Nanobody design against a Collinsella PTS subunit IIA

The site on the PTS lactose/cellobiose transporter subunit IIA from Collinsella posed a problem of mixed chemistry: a binder had to cover greasy helical surface while accommodating the polar and charged side chains alongside it. The structures and outcomes described here all came from computation, and none was measured in the laboratory.

Target sequence: MDKRAQRCLVALAQQQKGYCTMTPDEELQVFKLISTAGTAKSAYMEAIKHAKDGRADKSPALIADGDANFLESHDVHLEMISSAAQGVNAPASLIQVHAEDQLMATEVTKAFARELVDLYRMIDAMQNRIDELEKKVNAA

Starting nanobody: EVQLQASGGGLVQAGGSLRLSCAASRSLDDLLMNGWYRQAPGKQRELVASILITGSTVYPDSVKGRFAISRDNAENTVYLQMNSLKPEDTAVYYCNTATWDFLVFWGQGTQVTVSS

Modelled complex:
């Protein structure tokens, strides 16, 4: 499904008032989840990009920023779970379902961010050793 | 990648009005959410308005009834109308956006100063 079709389906589903309409509290929870999880995901992606570009020393601060925002997103998600457990069997809106799957995408990004940064650091170290060996060979 | 350009800040007297603009580098129809935040000296950045692609809006109590967020899809621009301004509203204002896959992008700040 292309992005335009996906956006149209979500917009149409939200126009079906009385069944899938979010309450103001649910809308605030979705906003908070998008903001915190999205900030975390962006920070993790930036950390990976810096490491890929030979600036891995900048990556730990970005991972820490990602972790802080991810923790906030987890707290928001816990509030959403707690509210559903106290409520009725109302179906979730499509935008809430999308927010849930993107939180999981952020968690996957988090899980790999440190691993990829470490991998790029190892690649840089290997390149530096190759460069030093080449200098010794050329000087001989 | 979404680039955002915030503008419209300035000096205004208490009780006055100001409209901030946030121009986006791509169609607003491709963006899940747009928001306005502010940061006063020595304080943390705080939300002042948000609008979802559905048209739903969220405001904190401190600005509810005084601030209004809106979108102009033809101009790819998100607005923040600020009315009944107070000295406490003095801050650097930032706009942001979230894409459909939850990537968040921020604009540069624009200074708003409300004199008594």
């Amino acid at each position: 499904m292309d992005k335009r079709a996906q956006r149209c389906l979500v917009a149409l589903a939200q126009q079906q008032k009385g069944y899938c309409t979010m309450t103001p509290d649910e809308e605030l929870q979705v906003f908070k989840l998008i903001s915190t999880a999205g900030t975390a995901k962006s920070a993790y992606m930036e950390a990976i990009k810096h490491a890929k570009d030979g600036r891995a020393d900048k990556s730990p601060a970005l991972i820490a920023d990602g972790d802080a925002n991810f923790l906030e997103s987890h707290d928001v998600h816990l509030e959403m779970i707690s509210s559903a457990a106290q409520g009725v069997n109302a179906p979730a809106s499509l935008i809430q379902v999308h927010a849930e799957d993107q939180l999981m995408a952020t968690e996957v990004t988090k899980a790999f961010a440190r691993e990829l940064v470490d991998l790029y650091r190892m690649i840089d170290a290997m390149q530096n050793r190759i460069d030093e060996l080449e200098k010794k060979v050329n000087a001989a | 990648e979404v680039q955002l350009q915030a503008s419209g800040g300035g000096l205004v007297q208490a009780g006055g009005s100001l409209r901030l603009s946030c121009a986006a580098s791509r169609s607003l129809d491709d963006l899940l959410m747009n928001g306005w935040y502010r940061q006063a000296p020595g304080k943390q950045r705080e939300l002042v308005a948000s609008i979802l692609i559905t048209g739903s809006t969220v405001y904190p109590d401190s600005v509810k009834g005084r601030f209004a967020i809106s979108r102009d899809n033809a101009e790819n621009t998100v607005y923040l109308q600020m009315n009944s301004l107070k000295p406490e509203d003095t801050a650097v204002y930032y706009c942001n956006t979230a894409t459909w896959d939850f990537l968040v992008f921020w604009g540069q700040g624009t200074q708003v100063t409300v004199s008594s």

Numbering is sequential along each chain, not by an antibody scheme. Initially, the binder's Met33, Leu47 and Ser50 met target Phe31, and its Leu32 and Met33 covered target Ile34. In the CDR3 loop, binder Phe102 lay against target Ile34, Ala37, Gly38, Ala99 and Gln102, while the backbones of binder Trp100, Asp101 and Val104 hydrogen-bonded to target His98, Lys41 and Ser42, respectively. Each round swapped binder residues in the current lead, the best design up to that point.

In round 1, with tyrosine in place of Asp101, the modelled interface deteriorated. The aspartate's backbone had bonded to target Lys41, but the variant could not be placed reliably. Losing a negative charge near that lysine, or adding a bulky ring, may have been responsible.

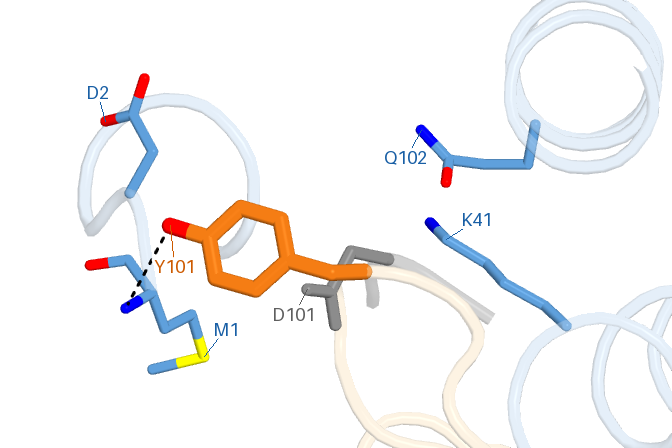
Tyrosine in place of binder Asp101 near target Lys41 and Gln102, with the old side chain gray, the new one orange and target residues blue. In every panel, a dashed line is a polar contact in that particular model; a bond that most other predictions lack is treated as absent in the text.

Round 2 combined serine in place of Asp29, arginine in place of Ala98 and phenylalanine in place of Leu103, and the modelled interface held level. Where alanine had grazed target Ile34, arginine hydrogen-bonded to the Ser35 backbone and Thr39. Phenylalanine extended leucine's contact with target Lys41 to Ser42 and Met45, while position 29 stayed uninvolved. Binder Val104 lost its hold on target Gly38 and Ser42, perhaps cancelling the gains.

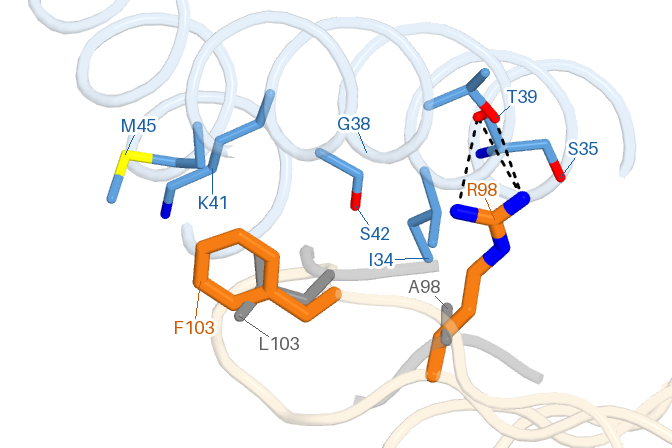
Phenylalanine in place of binder Leu103 and arginine in place of Ala98, with target Ser35, Thr39, Lys41 and Met45.

Round 3 put alanine in place of Asp101, tyrosine in place of Phe102 and proline in place of Val104. The modelled interface deteriorated sharply, leaving no dependable pose. Proline lacks the backbone NH that might have bonded to target Ser42, and tyrosine brought a hydroxyl to a largely nonpolar patch, but neither could be blamed individually.

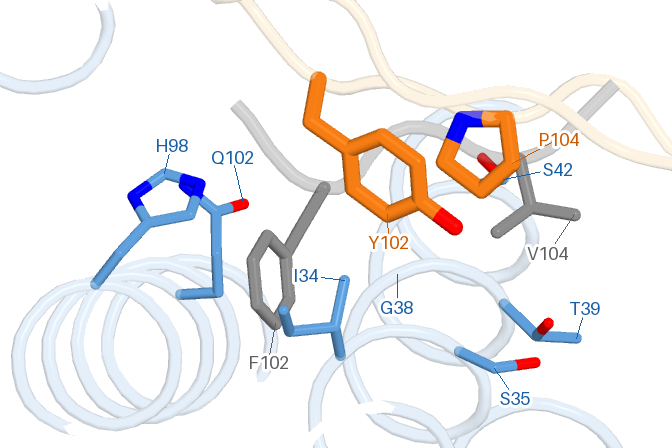
Tyrosine in place of binder Phe102 and proline in place of Val104, with target Ile34, Gly38 and Ser42.

Glutamine in place of Asp30, in round 4, left the modelled interface essentially unchanged. Neither side chain in this CDR1 position made lasting contact with the target, so its charge appeared dispensable.

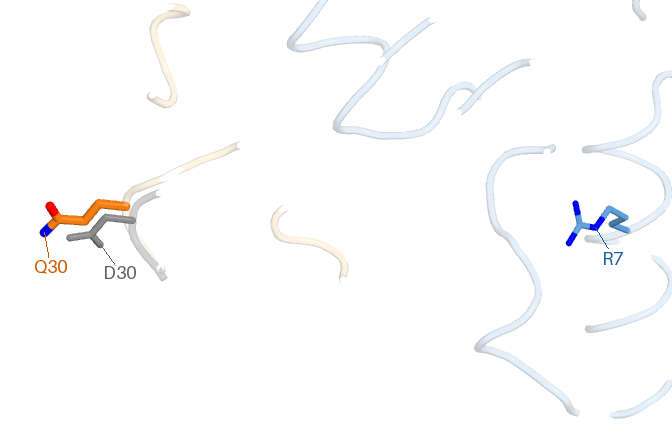
Glutamine in place of binder Asp30, with target Arg7.

Round 5 brought valine in place of Leu32, valine in place of Met33 and threonine in place of Val104, and the modelled interface deteriorated badly. No trustworthy pose emerged. The original CDR1 pair had covered target Phe31, Ile34 and Ile95, which shorter side chains might not reach, though the added polarity beside target Gly38 could also have contributed.

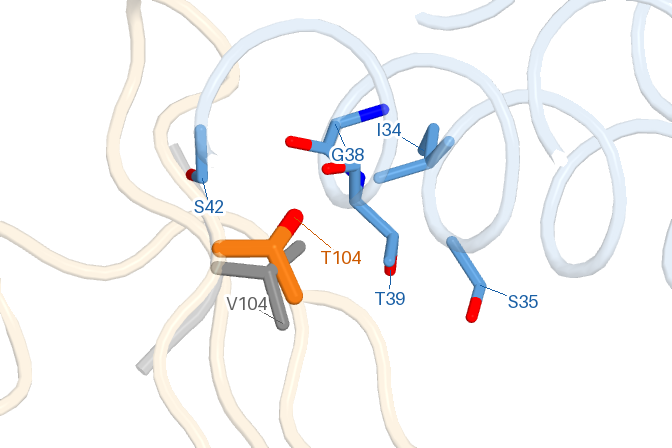
Threonine in place of binder Val104, with target Ser35, Gly38 and Ser42.

With asparagine in place of Leu103 in round 6, the modelled interface deteriorated severely and the binder's position became uncertain. Leucine had rested against target Lys41. Lysine's long hydrocarbon stem can serve as a hydrophobic surface, which a short polar amide probably covered poorly.

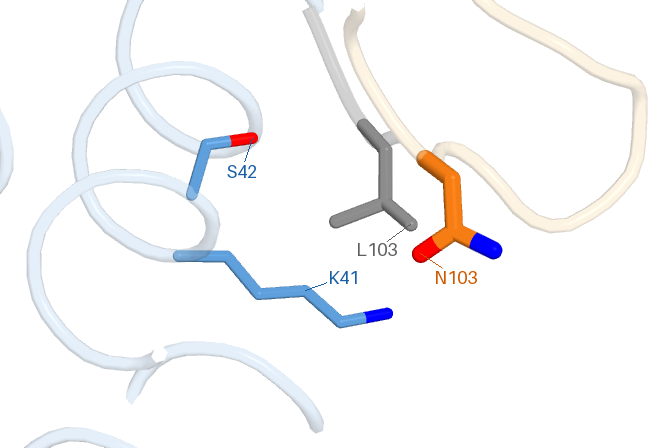
Asparagine in place of binder Leu103, with target Lys41 and Ser42.

Serine in place of Val104 made the modelled interface deteriorate in round 7, again without a reliable pose. Valine had sat over target Gly38 while its backbone bonded to Ser42. Glycine leaves a hollow on a helix, and serine may have been too small to fill it.

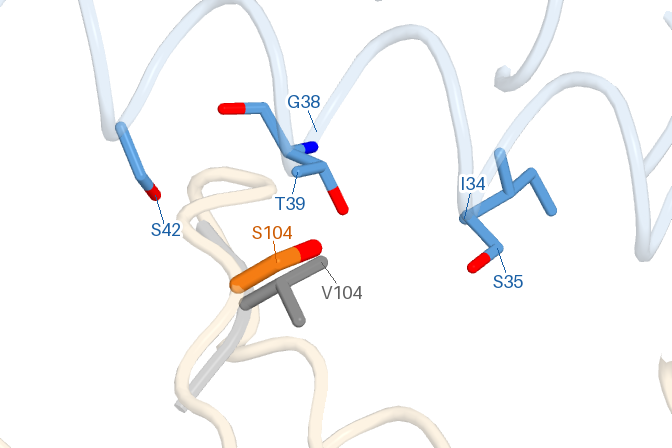
Serine in place of binder Val104, with target Gly38, Thr39 and Ser42.

Round 8 tested valine in place of Leu31, with no appreciable change in the modelled interface. Neither residue engaged the target. Elsewhere, hydrogen bonds formed to target Ser35, Gly38 and Thr39, while binder Leu32 left target Ile34 and binder Ser56 lost its bond to target Glu27.

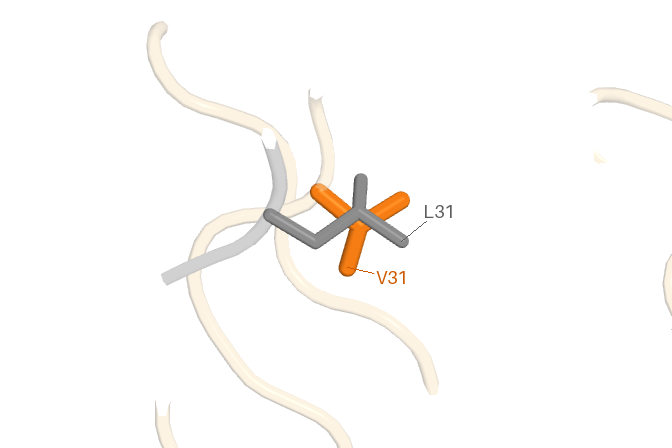
Valine in place of binder Leu31, with no target residue close enough to draw.

In round 9, leucine in place of Asp30, glutamate in place of Asp101 and glutamate in place of Phe102 left the modelled interface about as good as before, though the pose shifted. Position 30 remained uninvolved, and position 101 kept its backbone bond to target Lys41. Binder Glu102 gave up the ring's nonpolar contacts for a salt bridge to Lys41 and a backbone bond to target Gln102. Electrostatic attraction may have compensated for lost packing.

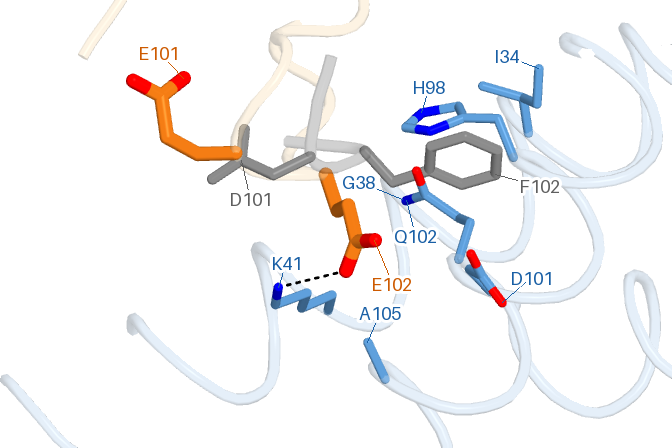
Glutamates in place of binder Phe102 and Asp101, with target Lys41, His98 and Gln102.

Round 10 introduced glycine in place of Leu31, isoleucine in place of Leu32 and methionine in place of Leu103. The modelled interface neither improved nor deteriorated. Glycine made no steady contact, and isoleucine only brushed target His98, abandoning Ile34 and Ile95. Methionine spread from target Lys41 onto Ser42 and Met45, possibly balancing that loss.

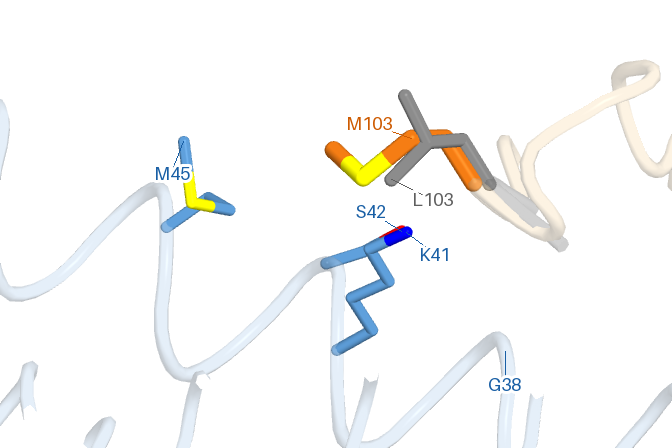
Methionine in place of binder Leu103, with target Lys41, Ser42 and Met45.

Asparagine in place of Asp30, tyrosine in place of Thr54 and tyrosine in place of Leu103 made little difference to the modelled interface in round 11. Positions 30 and 54 stayed clear of the target. Tyr103 kept target Lys41 and added Met45, consistent with room there for a large side chain.

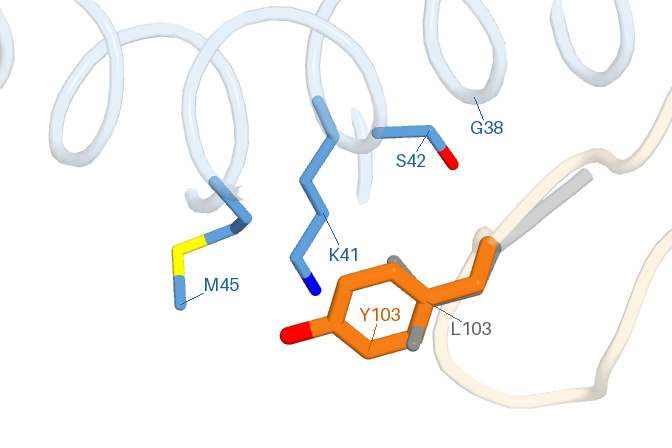
Tyrosine in place of binder Leu103, with target Lys41 and Met45.

Round 12 used valine in place of Ile53, serine in place of Thr54 and methionine in place of Phe102, and the modelled interface improved. The two CDR2 positions had no steady target contact before or after. Methionine retained target Ile34, Ala99 and Gln102, trading Ala37 and Gly38 for His98. Binder Asn96 gained a hydrogen bond to target Ser35, and binder Val104 a backbone bond to target Gly38. A flexible side chain may have let CDR3 settle better between the helices, although no swap was tested alone. All three were carried into the new current lead.

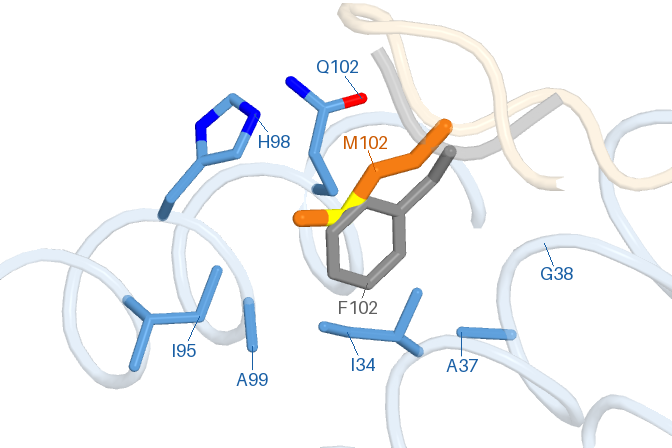
Methionine in place of binder Phe102, with target Ile34, His98, Ala99 and Gln102.

In round 13, isoleucine in place of Leu28 left the modelled interface where it was. This binder position lay off the contact surface. Binder Trp100 picked up target Met1, Gln6 and Leu9, without a net benefit.

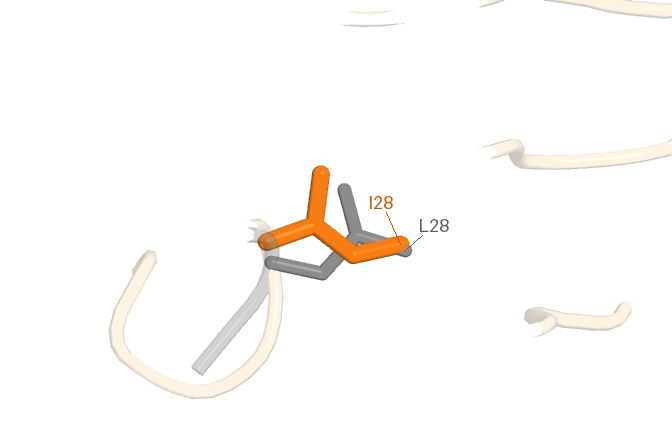
Isoleucine in place of binder Leu28, with the old binder laid onto the new pose and no target residue near enough to draw.

With asparagine in place of Ala98 in round 14, the modelled interface improved greatly. Alanine had only skimmed target Ile34, whereas asparagine nestled against it. Binder Leu32 also gained target Ile34 and His98, and binder Met33 gained Ser35, although binder Tyr37 lost Ser35 and binder Leu52 lost Phe31. The amide showed no hydrogen bond to the target, so a moderately larger side chain probably filled a gap and helped seat CDR1. This design became the current lead.

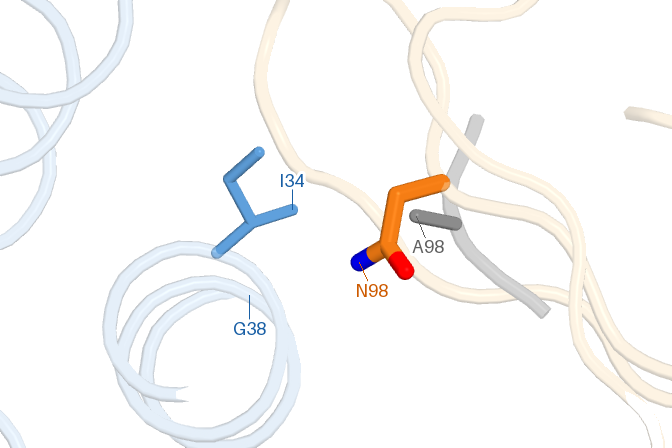
Asparagine in place of binder Ala98, with target Ile34 and Gly38.

Round 15 tried tyrosine in place of Ser56, isoleucine in place of Val58 and arginine in place of Val104, and the modelled interface stayed comparable. Tyrosine lay against target Pro24 and Glu27 without serine's hydrogen bond, and isoleucine traded target Glu27 for Phe31 while keeping Leu28. Arginine preserved the backbone bond to target Ser42, stretched along Ser35 and Gly38, and bonded to Thr39. Its long stem may have supplied cover that serine at this position could not.

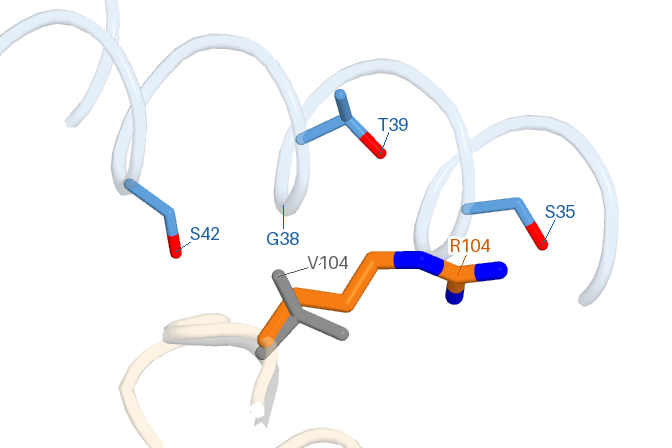
Arginine in place of binder Val104, with target Ser35, Gly38, Thr39 and Ser42.

Round 16 set isoleucine in place of Thr57, glycine in place of Asn98 and phenylalanine in place of Leu103. The modelled interface deteriorated markedly. Position 57 still only grazed target Glu27, and phenylalanine added Met45 to Lys41 and Ser42, but glycine lost Ile34. New hydrogen bonds to target Ser35 and Gly38 did not compensate. Since phenylalanine had been tolerated earlier, the emptied position 98 was the likeliest cause, though it was not isolated.

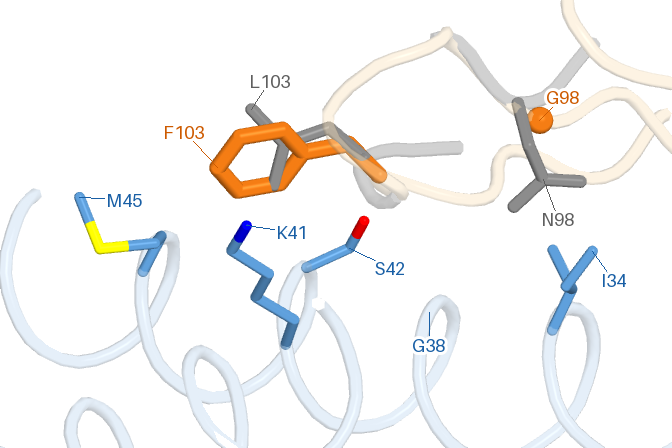
Phenylalanine in place of binder Leu103 and glycine in place of Asn98, with target Ile34, Lys41 and Met45.

Round 17 returned to isoleucine in place of Leu28, now alongside Asn98, and the modelled interface was unmoved. Once more, neither side chain engaged the target.

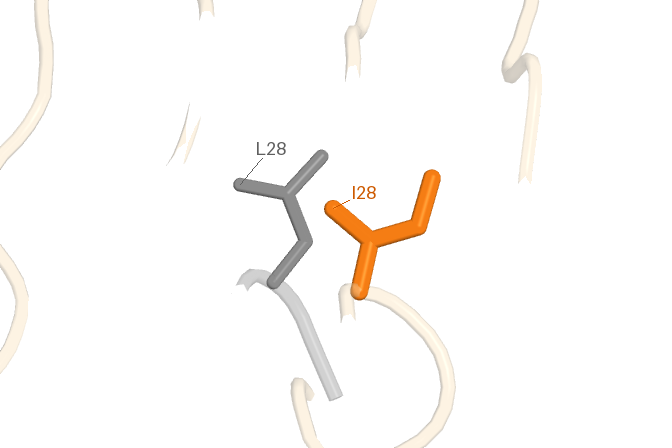
Isoleucine in place of binder Leu28, with no target residue within drawing range.

In round 18, valine in place of Leu103 caused the modelled interface to deteriorate. Valine touched target Met45 but gave up Lys41 and Ser42. Hydrophobicity alone was apparently insufficient without the length to cover the lysine.

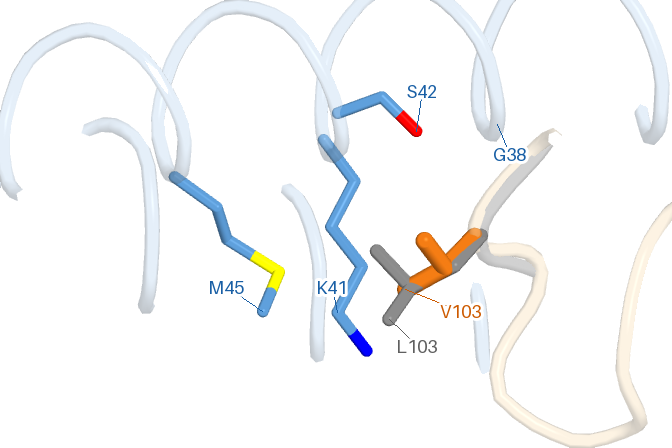
Valine in place of binder Leu103, with target Lys41, Ser42 and Met45.

The best design overall came from round 14 and carried Val53, Ser54, Asn98 and Met102. Its modelled interface was greatly improved over the start, though predicted with only moderate confidence.

Final nanobody: EVQLQASGGGLVQAGGSLRLSCAASRSLDDLLMNGWYRQAPGKQRELVASILVSGSTVYPDSVKGRFAISRDNAENTVYLQMNSLKPEDTAVYYCNTNTWDMLVFWGQGTQVTVSS

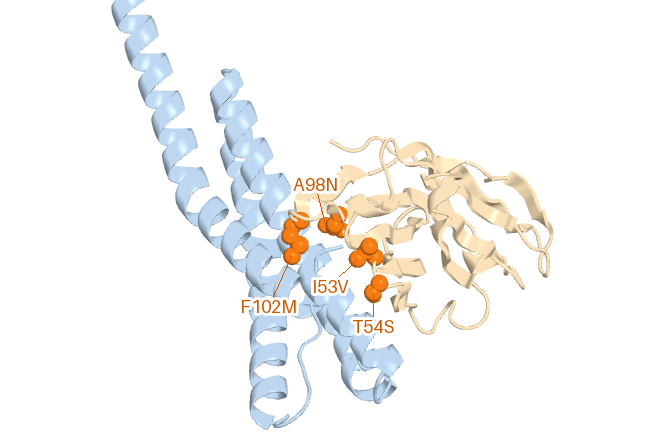
The final complex, with the target pale blue, the binder pale orange and side chains that differ from the start as orange spheres.

The predictions favored close cover of target Phe31 and Ile34, supplied by binder Leu32, Met33, Leu47, Ser50 and Asn98, with CDR3 backbone bonds to target His98, Lys41 and Ser42. The clearest gain came from medium-sized asparagine at binder position 98. Flexible methionine at 102 belonged to the other improvement, with its credit shared. Position 103 suited leucine or a similarly long or aromatic side chain against target Lys41. Position 101 fared best when acidic, and 104 with enough hydrocarbon to span target Gly38.

The predictions argued against asparagine or valine at 103, serine at 104 and tyrosine at 101. Less certainly, they disfavored glycine at 98, proline at 104 and shortening both 32 and 33. Swaps at binder positions 28 to 31 offered little, and extra hydrogen bonds did not by themselves bring a better modelled interface.